# Side-chain preferences of a minibinder against dihydropteroate synthase

The target was dihydropteroate synthase from Thermoanaerobacteraceae, possibly a single domain of the enzyme.

Target sequence: MKSEILKIDNLSEAKNELKKLNIEDVSVAIMASKAVFCVIKLKDVHPAAANIIKQEMLALGGEAAVERGCINMSIEKSQVVIMGTLKQYLKLLSKLKMQSGYFGLDIVIKEISEKIEPLLN

Starting minibinder sequence: MTREEAERLIREQEERNKELLVEGRKQIKEIIRREYPGIGEEEYRRVVRQFMRKYKRLLEKELEELAEYLYEQL

This is the structural model for those sequences.
């Protein structure tokens, strides 16, 4: 048995690696976005939105770090460092759109979408 | 670290979470009224309720992670 570390930076690279396993195209499509990881830093996020982002990513198995004072909403704005797979980001966006309209979440949705767009190639 | 120290830290965080829930509800109500003064009463109650549900889950998850970490140090 042998192993190696793969560097996978986008959806196309993920699919190419998975196709080497001689599996069905639908299986590749389902799995590929789970192999692309990225860390996104947001600045000037409303603390209520930051707490929502963290809750949603934790529920998805990802993570988001927020500034001290964010959890008790004692600061006006927070940086947020989001950590997860491309699949988790896609699900996060879906969840945030169901809650959009408050706390500047529409702007957060736009920013995350823009940052992950290159990864979808 | 001893089990007694770990359990004390966990209990302290449980008590802090109770305080965070009380204050968080007050704060989110004030934030919504200030930032969305035209909000209807039914929507106001819905937004507060939805936020508090997720806020409580966040505090619970963070407490679980603290406890897991502290028990790993025993």
């Amino acid at each position: 048995m042998k192993s190696e570390i793969l560097k996978i930076d986008n959806l196309s690279e993920a699919k190419n690696e998975l196709k080497k396993l001689n599996i069905e195209d639908v299986s590749v499509a389902i799995m590929a976005s789970k192999a692309v990881f990225c860390v996104i830093k947001l600045k000037d996020v409303h603390p209520a939105a930051a707490n929502i982002i963290k809750q949603e990513m934790l529920a998805l198995g990802g993570e988001a770090a927020v500034e001290r004072g964010c959890i008790n909403m004692s600061i006006e704005k927070s940086q947020v460092v989001i950590m997860g797979t491309l699949k988790q980001y896609l699900k996060l966006l879906s969840k945030l759109k169901m809650q959009s309209g408050y706390f500047g979440l529409d702007i957060v949705i736009k920013e995350i979408s823009e940052k992950i767009e290159p990864l979808l190639n | 670290m001893t089990r007694e120290e770990a359990e004390r830290l966990i209990r302290e965080q449980e008590e802090r979470n109770k305080e965070l829930l009380v204050e968080g509800r007050k704060q989110i109500k004030e934030i919504i009224r200030r930032e969305y003064p035209g909000i209807g009463e039914e929507e106001y109650r819905r937004v507060v309720r939805q936020f508090m549900r997720k806020y409580k889950r966040l505090l619970e998850k963070e407490l679980e992670e603290l406890a897991e970490y502290l028990y790993e140090q025993l």

All structures and binding outcomes described here were predicted by computation, and none was measured.

## The second helix and the surface around target Met73

The outcome of F51M, in the binder's second helix, was a predicted loss of binding relative to the starting design, which served as the first parent. Binder Phe51 had rested against target Ala48, Ile52 and Met73. The mutant could not be placed reliably on the target, so its contacts were unknown, but a flexible methionine may fill this nonpolar patch less well than a broad, rigid ring.

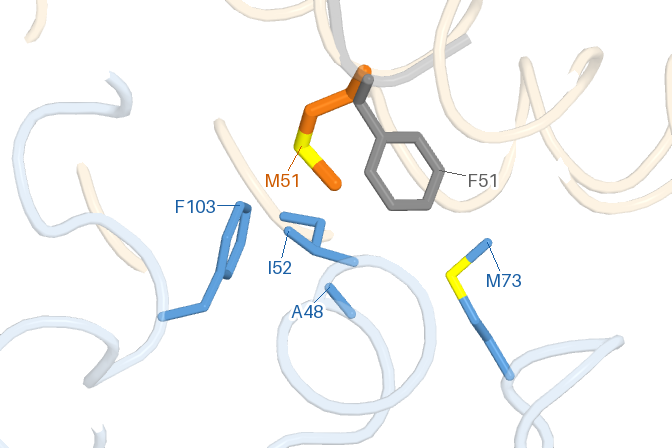
The F51M site, with the old side chain in gray, the new one in orange, and target Ala48, Ile52, Met73 and Phe103 in blue. In every panel, a dashed line is a polar contact in that particular model; only those that persist from model to model count as bonds in the text.

With E65Q included, the binder was predicted to outbind the parent by a wide margin. Binder Glu65, further along the second helix, had held its negative charge close to that of target Glu63. Glutamine has similar reach but is neutral, and its amide formed a hydrogen bond with the same residue. Exchanging a repulsion for an attraction probably explained the gain, and this design became the parent.

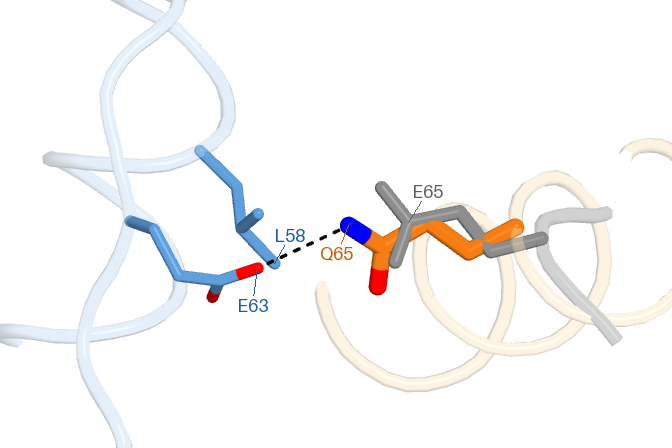
E65Q beside target Leu58 and Glu63.

Within the binder's first helix, the I28F mutation decreased predicted affinity and was not kept. Ile28 had lain against target Phe103, and the new ring touched both Phe103 and target Met73. Meanwhile, binder Gln27 lost its own packing against Met73, which suggested that the larger residue had crowded a neighbor out of space already in use.

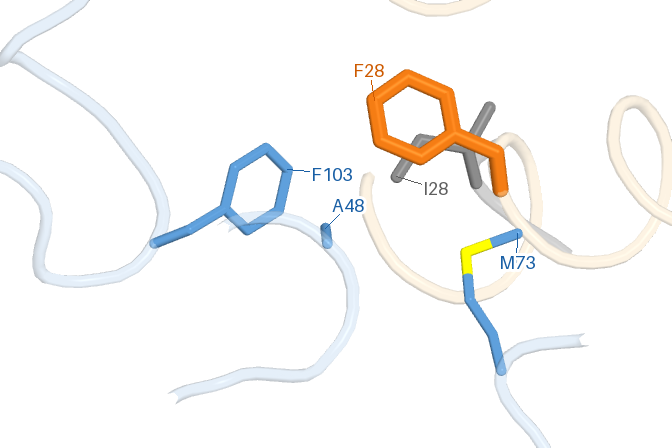
I28F with target Ala48, Met73 and Phe103.

The outcome of R46F, in the second helix, was weaker computed binding, and the parent was retained. Binder Arg46 had only grazed target Tyr102, and phenylalanine found no lasting contact with the target. These sparse contacts did little to explain the loss.

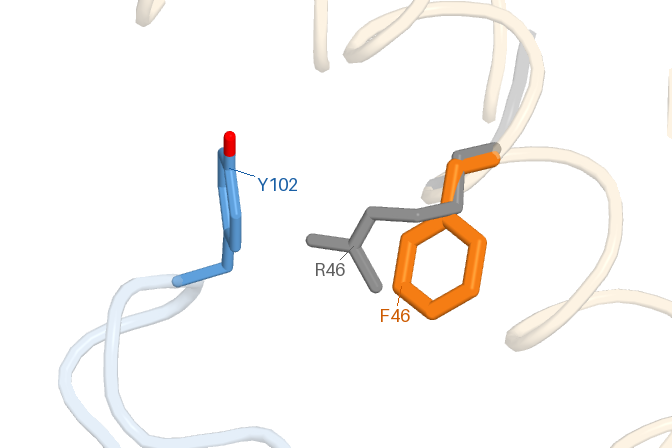
R46F shown with target Tyr102.

Carrying L58S, the binder was expected to underperform the parent, which stayed in place. Binder Leu58 had extended from the second helix to target Asn51, Lys54, Gln55 and Ile71, whereas serine reached only Gln55. Binder Phe51 gained contact with target Asn51, but binder Gln27 lost its hydrogen bond to the target Asn72 backbone, and binder Lys54 and Leu59 parted from target Gln99 and Ile71, respectively. The shape of leucine therefore seemed to help seat the surrounding interface as well as fill its own site.

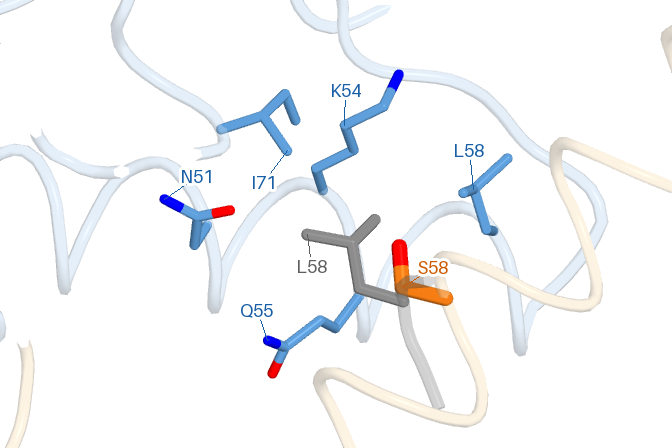
L58S among target Asn51, Lys54, Gln55, Leu58 and Ile71.

## Positions facing the target's loops

The R46I mutation lowered the binder's modelled affinity and was set aside. Isoleucine made no persistent target contact in place of the arginine's glancing approach to target Tyr102. The contacts again offered no clear cause, although a long, charged side chain may suit this lightly engaged position better than a hydrophobic one.

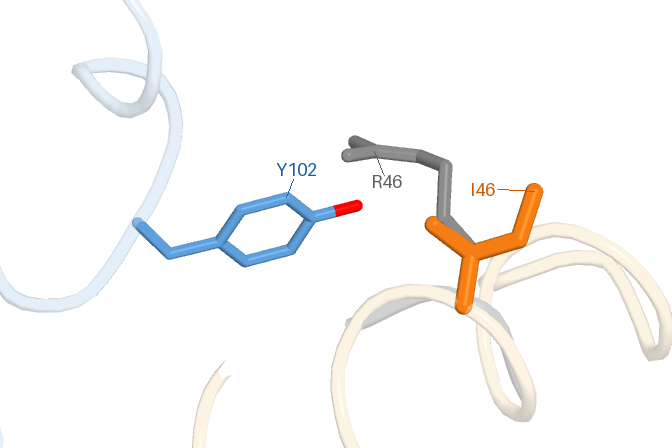
R46I shown with target Tyr102.

The result of Y55L, also in the second helix, was a predicted loss of binding, so the tyrosine stayed. Binder Tyr55 had both packed against target Ile71 and hydrogen-bonded to its backbone, while leucine, shorter and without a hydroxyl, only brushed target Asn51 and Ile71. Binder Leu59 also lost Ile71, and binder Gln27 lost its bond to the target Asn72 backbone. Elsewhere in the binder, Leu20 moved from target Asn72 to Ile71, Glu23 hydrogen-bonded to Asn72, and Ile28 met target Met73. These new contacts apparently did not replace the anchoring supplied by the tyrosine.

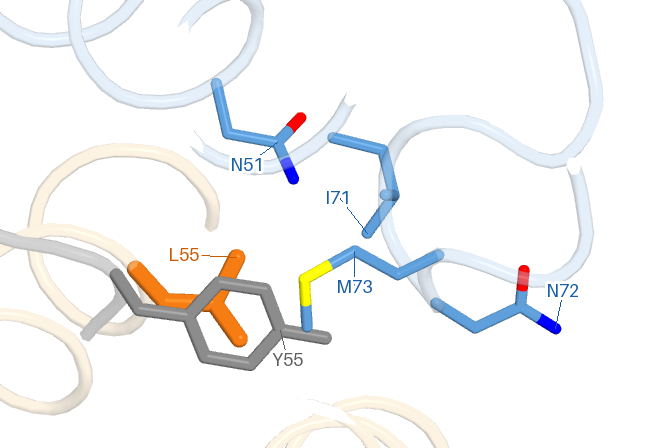
Y55L with target Asn51, Ile71, Asn72 and Met73.

With V47I in its second helix, the binder was predicted to track the parent closely. Val47 had contacted target Tyr102, and the slightly larger isoleucine reached target Phe103 as well. The site seemed to accommodate the extra carbon without rewarding it, and valine was retained.

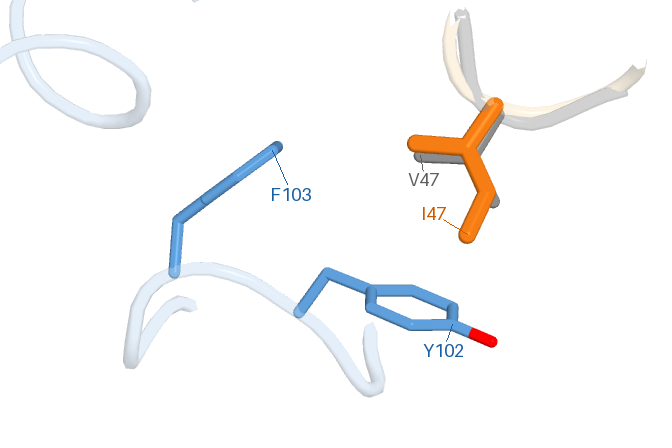
V47I beside target Tyr102 and Phe103.

Within the first helix, the E35Y mutation sharply decreased predicted affinity and was discarded. Binder Glu35 had formed a hydrogen bond with target His46, a natural partner for a carboxylate. No dependable bound arrangement emerged for the mutant, so the loss of that bond and the bulk of the ring remained only possible causes.

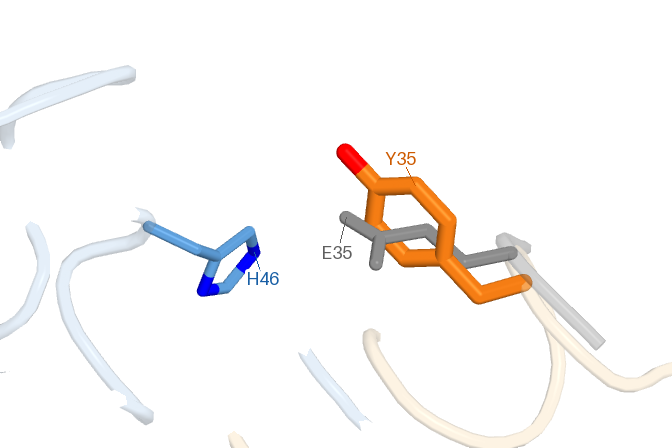
E35Y shown with target His46.

The outcome of Q27G, in the same helix, was a large loss of computed binding, and the parent stood. Binder Gln27 had hydrogen-bonded to the backbone of target Asn72 while lying against target Met73. Glycine kept only a faint contact with Met73, and binder Leu20 came away from Asn72. Removing the side chain probably loosened the hold on this target loop, and the low helical propensity of glycine may have added to the cost.

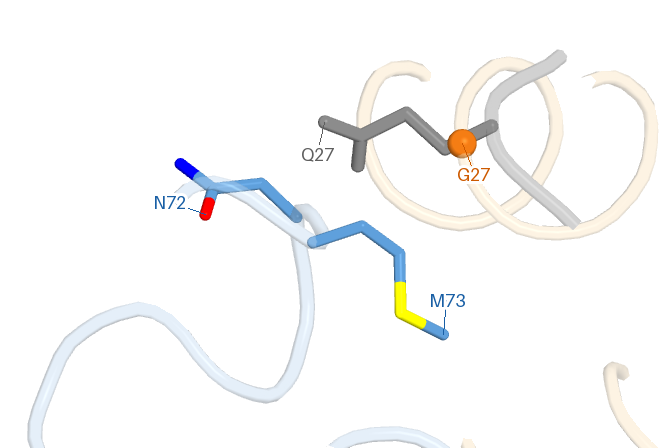
Q27G with target Asn72 and Met73.

## The target's helical face

With Q50W included, the binder was expected to outbind the parent. Gln50, in the binder's second helix, had made no sustained contact with the target. Tryptophan spread across target Ile52, Gln99, Phe103 and Leu105, although binder Lys54 gave up its contact with Gln99. The broad indole ring probably helped by covering largely nonpolar surface that glutamine had left unused. The new parent carried both E65Q and Q50W.

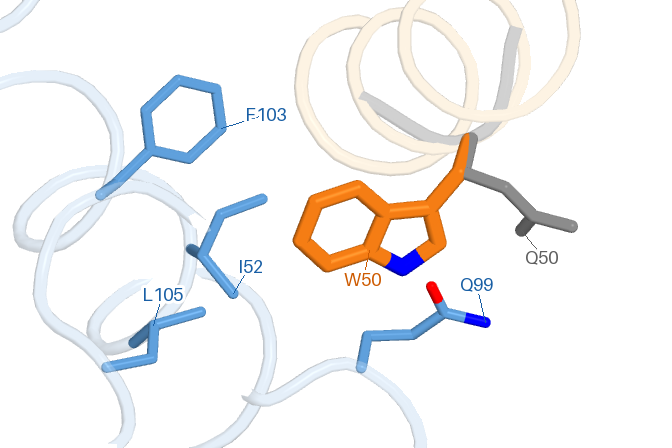
Q50W among target Ile52, Gln99, Phe103 and Leu105.

In this background, the binder's L58T mutation greatly reduced modelled affinity and was rejected. Threonine kept the leucine's contacts with target Lys54 and Gln55 but lost Asn51 and Ile71. Binder Gln27 no longer bonded to the target Asn72 backbone, and binder Trp50 and Leu59 lost target Leu105 and Ile71, respectively. New packing of binder Ile28 on target Met73, and of binder Phe51 and Tyr55 on target Asn51, did not compensate. Like serine, threonine appeared too short and polar to reproduce the fit of leucine.

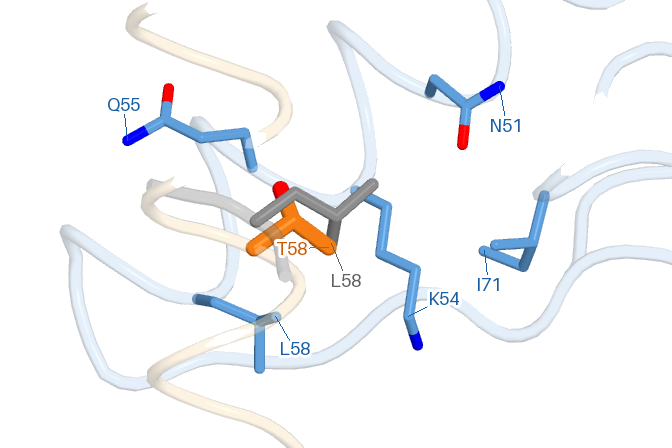
L58T with target Asn51, Lys54, Gln55, Leu58 and Ile71.

The outcome of L58F was a large predicted loss of binding, which left the parent unchanged. The ring kept contact with target Lys54, Gln55 and Ile71, lost Asn51, and reached the target's own Leu58. Binder Trp50 and Leu59 again lost target Leu105 and Ile71, and binder Glu62 now lay near the like charge of target Glu63. Since a larger nonpolar residue fared poorly along with the small polar ones, the position seemed to depend on the size and shape of leucine, beyond hydrophobicity alone.

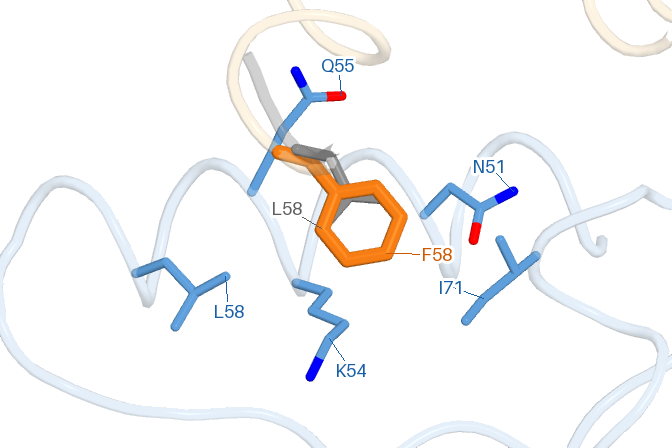
L58F amid target Asn51, Lys54, Gln55, Leu58 and Ile71.

Bearing K61L, the binder was predicted to bind more tightly than the parent. Binder Lys61, in the second helix, had leaned on target Leu58, and leucine preserved that contact while adding target Ala59. Both partners are nonpolar, so a branched hydrocarbon plausibly matched them better than a chain ending in a charge. K61L was carried forward with E65Q and Q50W.

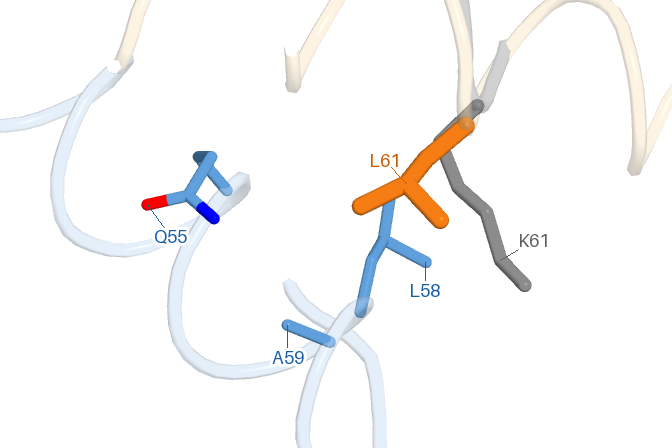
K61L beside target Gln55, Leu58 and Ala59.

## The loop around target Tyr102

Within the loop joining the binder's helices, Y36Q left predicted affinity essentially unaltered and was not adopted. Binder Tyr36 had packed against target Tyr102 and Phe103 and hydrogen-bonded to the Phe103 backbone. Glutamine still touched Tyr102 but bonded to the backbone of target Gly101 instead. Binder Ile31 gained contact with Phe103 as binder Ile39 lost Tyr102, so the exchanges may have roughly cancelled.

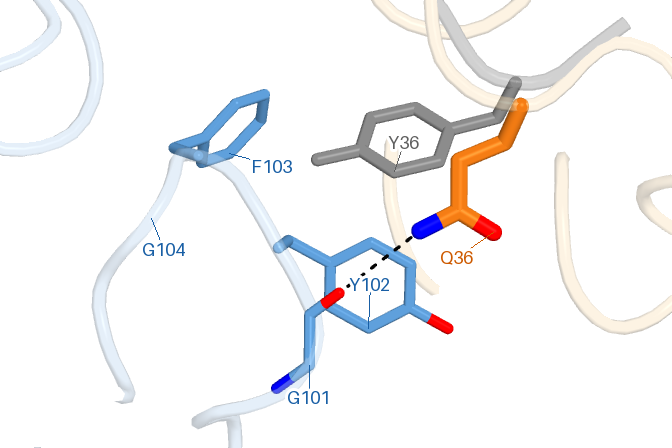
Y36Q with target Gly101, Tyr102, Phe103 and Gly104.

The outcome of R46Y was a loss of computed binding, and arginine was kept. In this parent, binder Arg46 formed a hydrogen bond with target Gln99, and tyrosine did the same, so the contacts did not account for the difference. Phenylalanine, isoleucine and tyrosine all removed a flexible, positively charged side chain, which may have been their shared disadvantage.

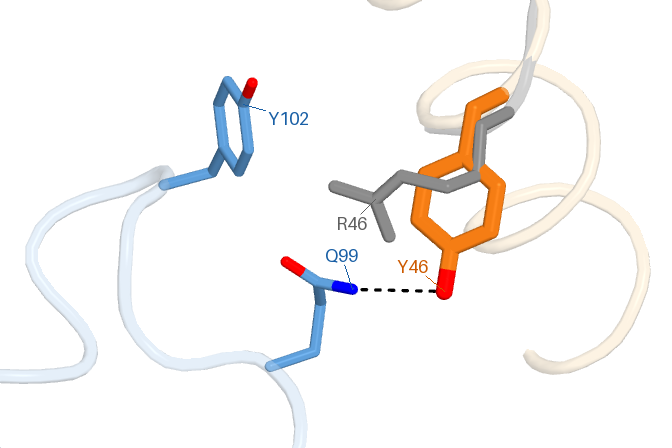
R46Y shown with target Gln99 and Tyr102.

## The interface as a whole

The best design combined E65Q, Q50W and K61L, all in the second helix. It was predicted to bind far better than the starting design, and its interface was modelled with confidence.

Final minibinder sequence: MTREEAERLIREQEERNKELLVEGRKQIKEIIRREYPGIGEEEYRRVVRWFMRKYKRLLELELEQLAEYLYEQL

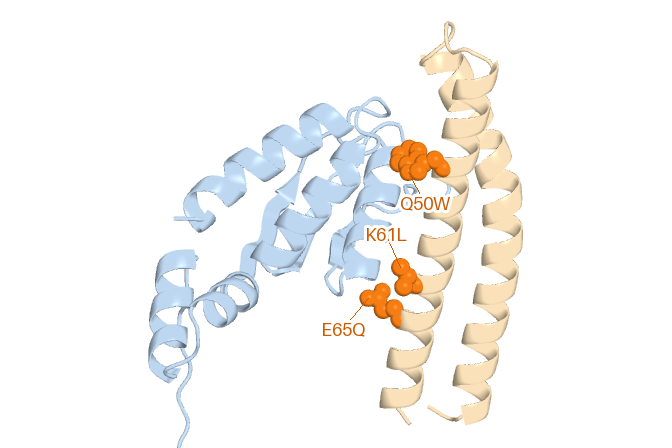
The final complex, with the target in pale blue, the binder in pale orange, and the side chains introduced by Q50W, K61L and E65Q as orange spheres.

The predictions favored a binder that laid well-fitted hydrophobic side chains along the target's helical face. These were a broad aromatic at position 50, over target Ile52, Gln99 and Phe103; phenylalanine at 51, against target Ala48, Ile52 and Met73; leucine at 58, among target Asn51, Lys54, Gln55 and Ile71; and leucine at 61, beside target Leu58 and Ala59. Around this core they favored specific hydrogen bonds, from binder Gln27 and Tyr55 to the backbone of target Asn72 and Ile71, between binder Glu35 and target His46, and from a neutral amide at 65 to target Glu63. Arginine was preferred at binder position 46 for less certain reasons, while position 47 tolerated isoleucine and position 36 tolerated glutamine.

The predictions disfavored negative charge near target Glu63, smaller polar or bulkier aromatic replacements for binder Leu58, and the aromatic rings tried at binder positions 28 and 35. They also weighed against methionine at 51 and against removing the side chains that bonded to the backbone of target Ile71 and Asn72. Added hydrophobic surface was favored where it reached unused nonpolar parts of the target while leaving the neighboring contacts largely intact.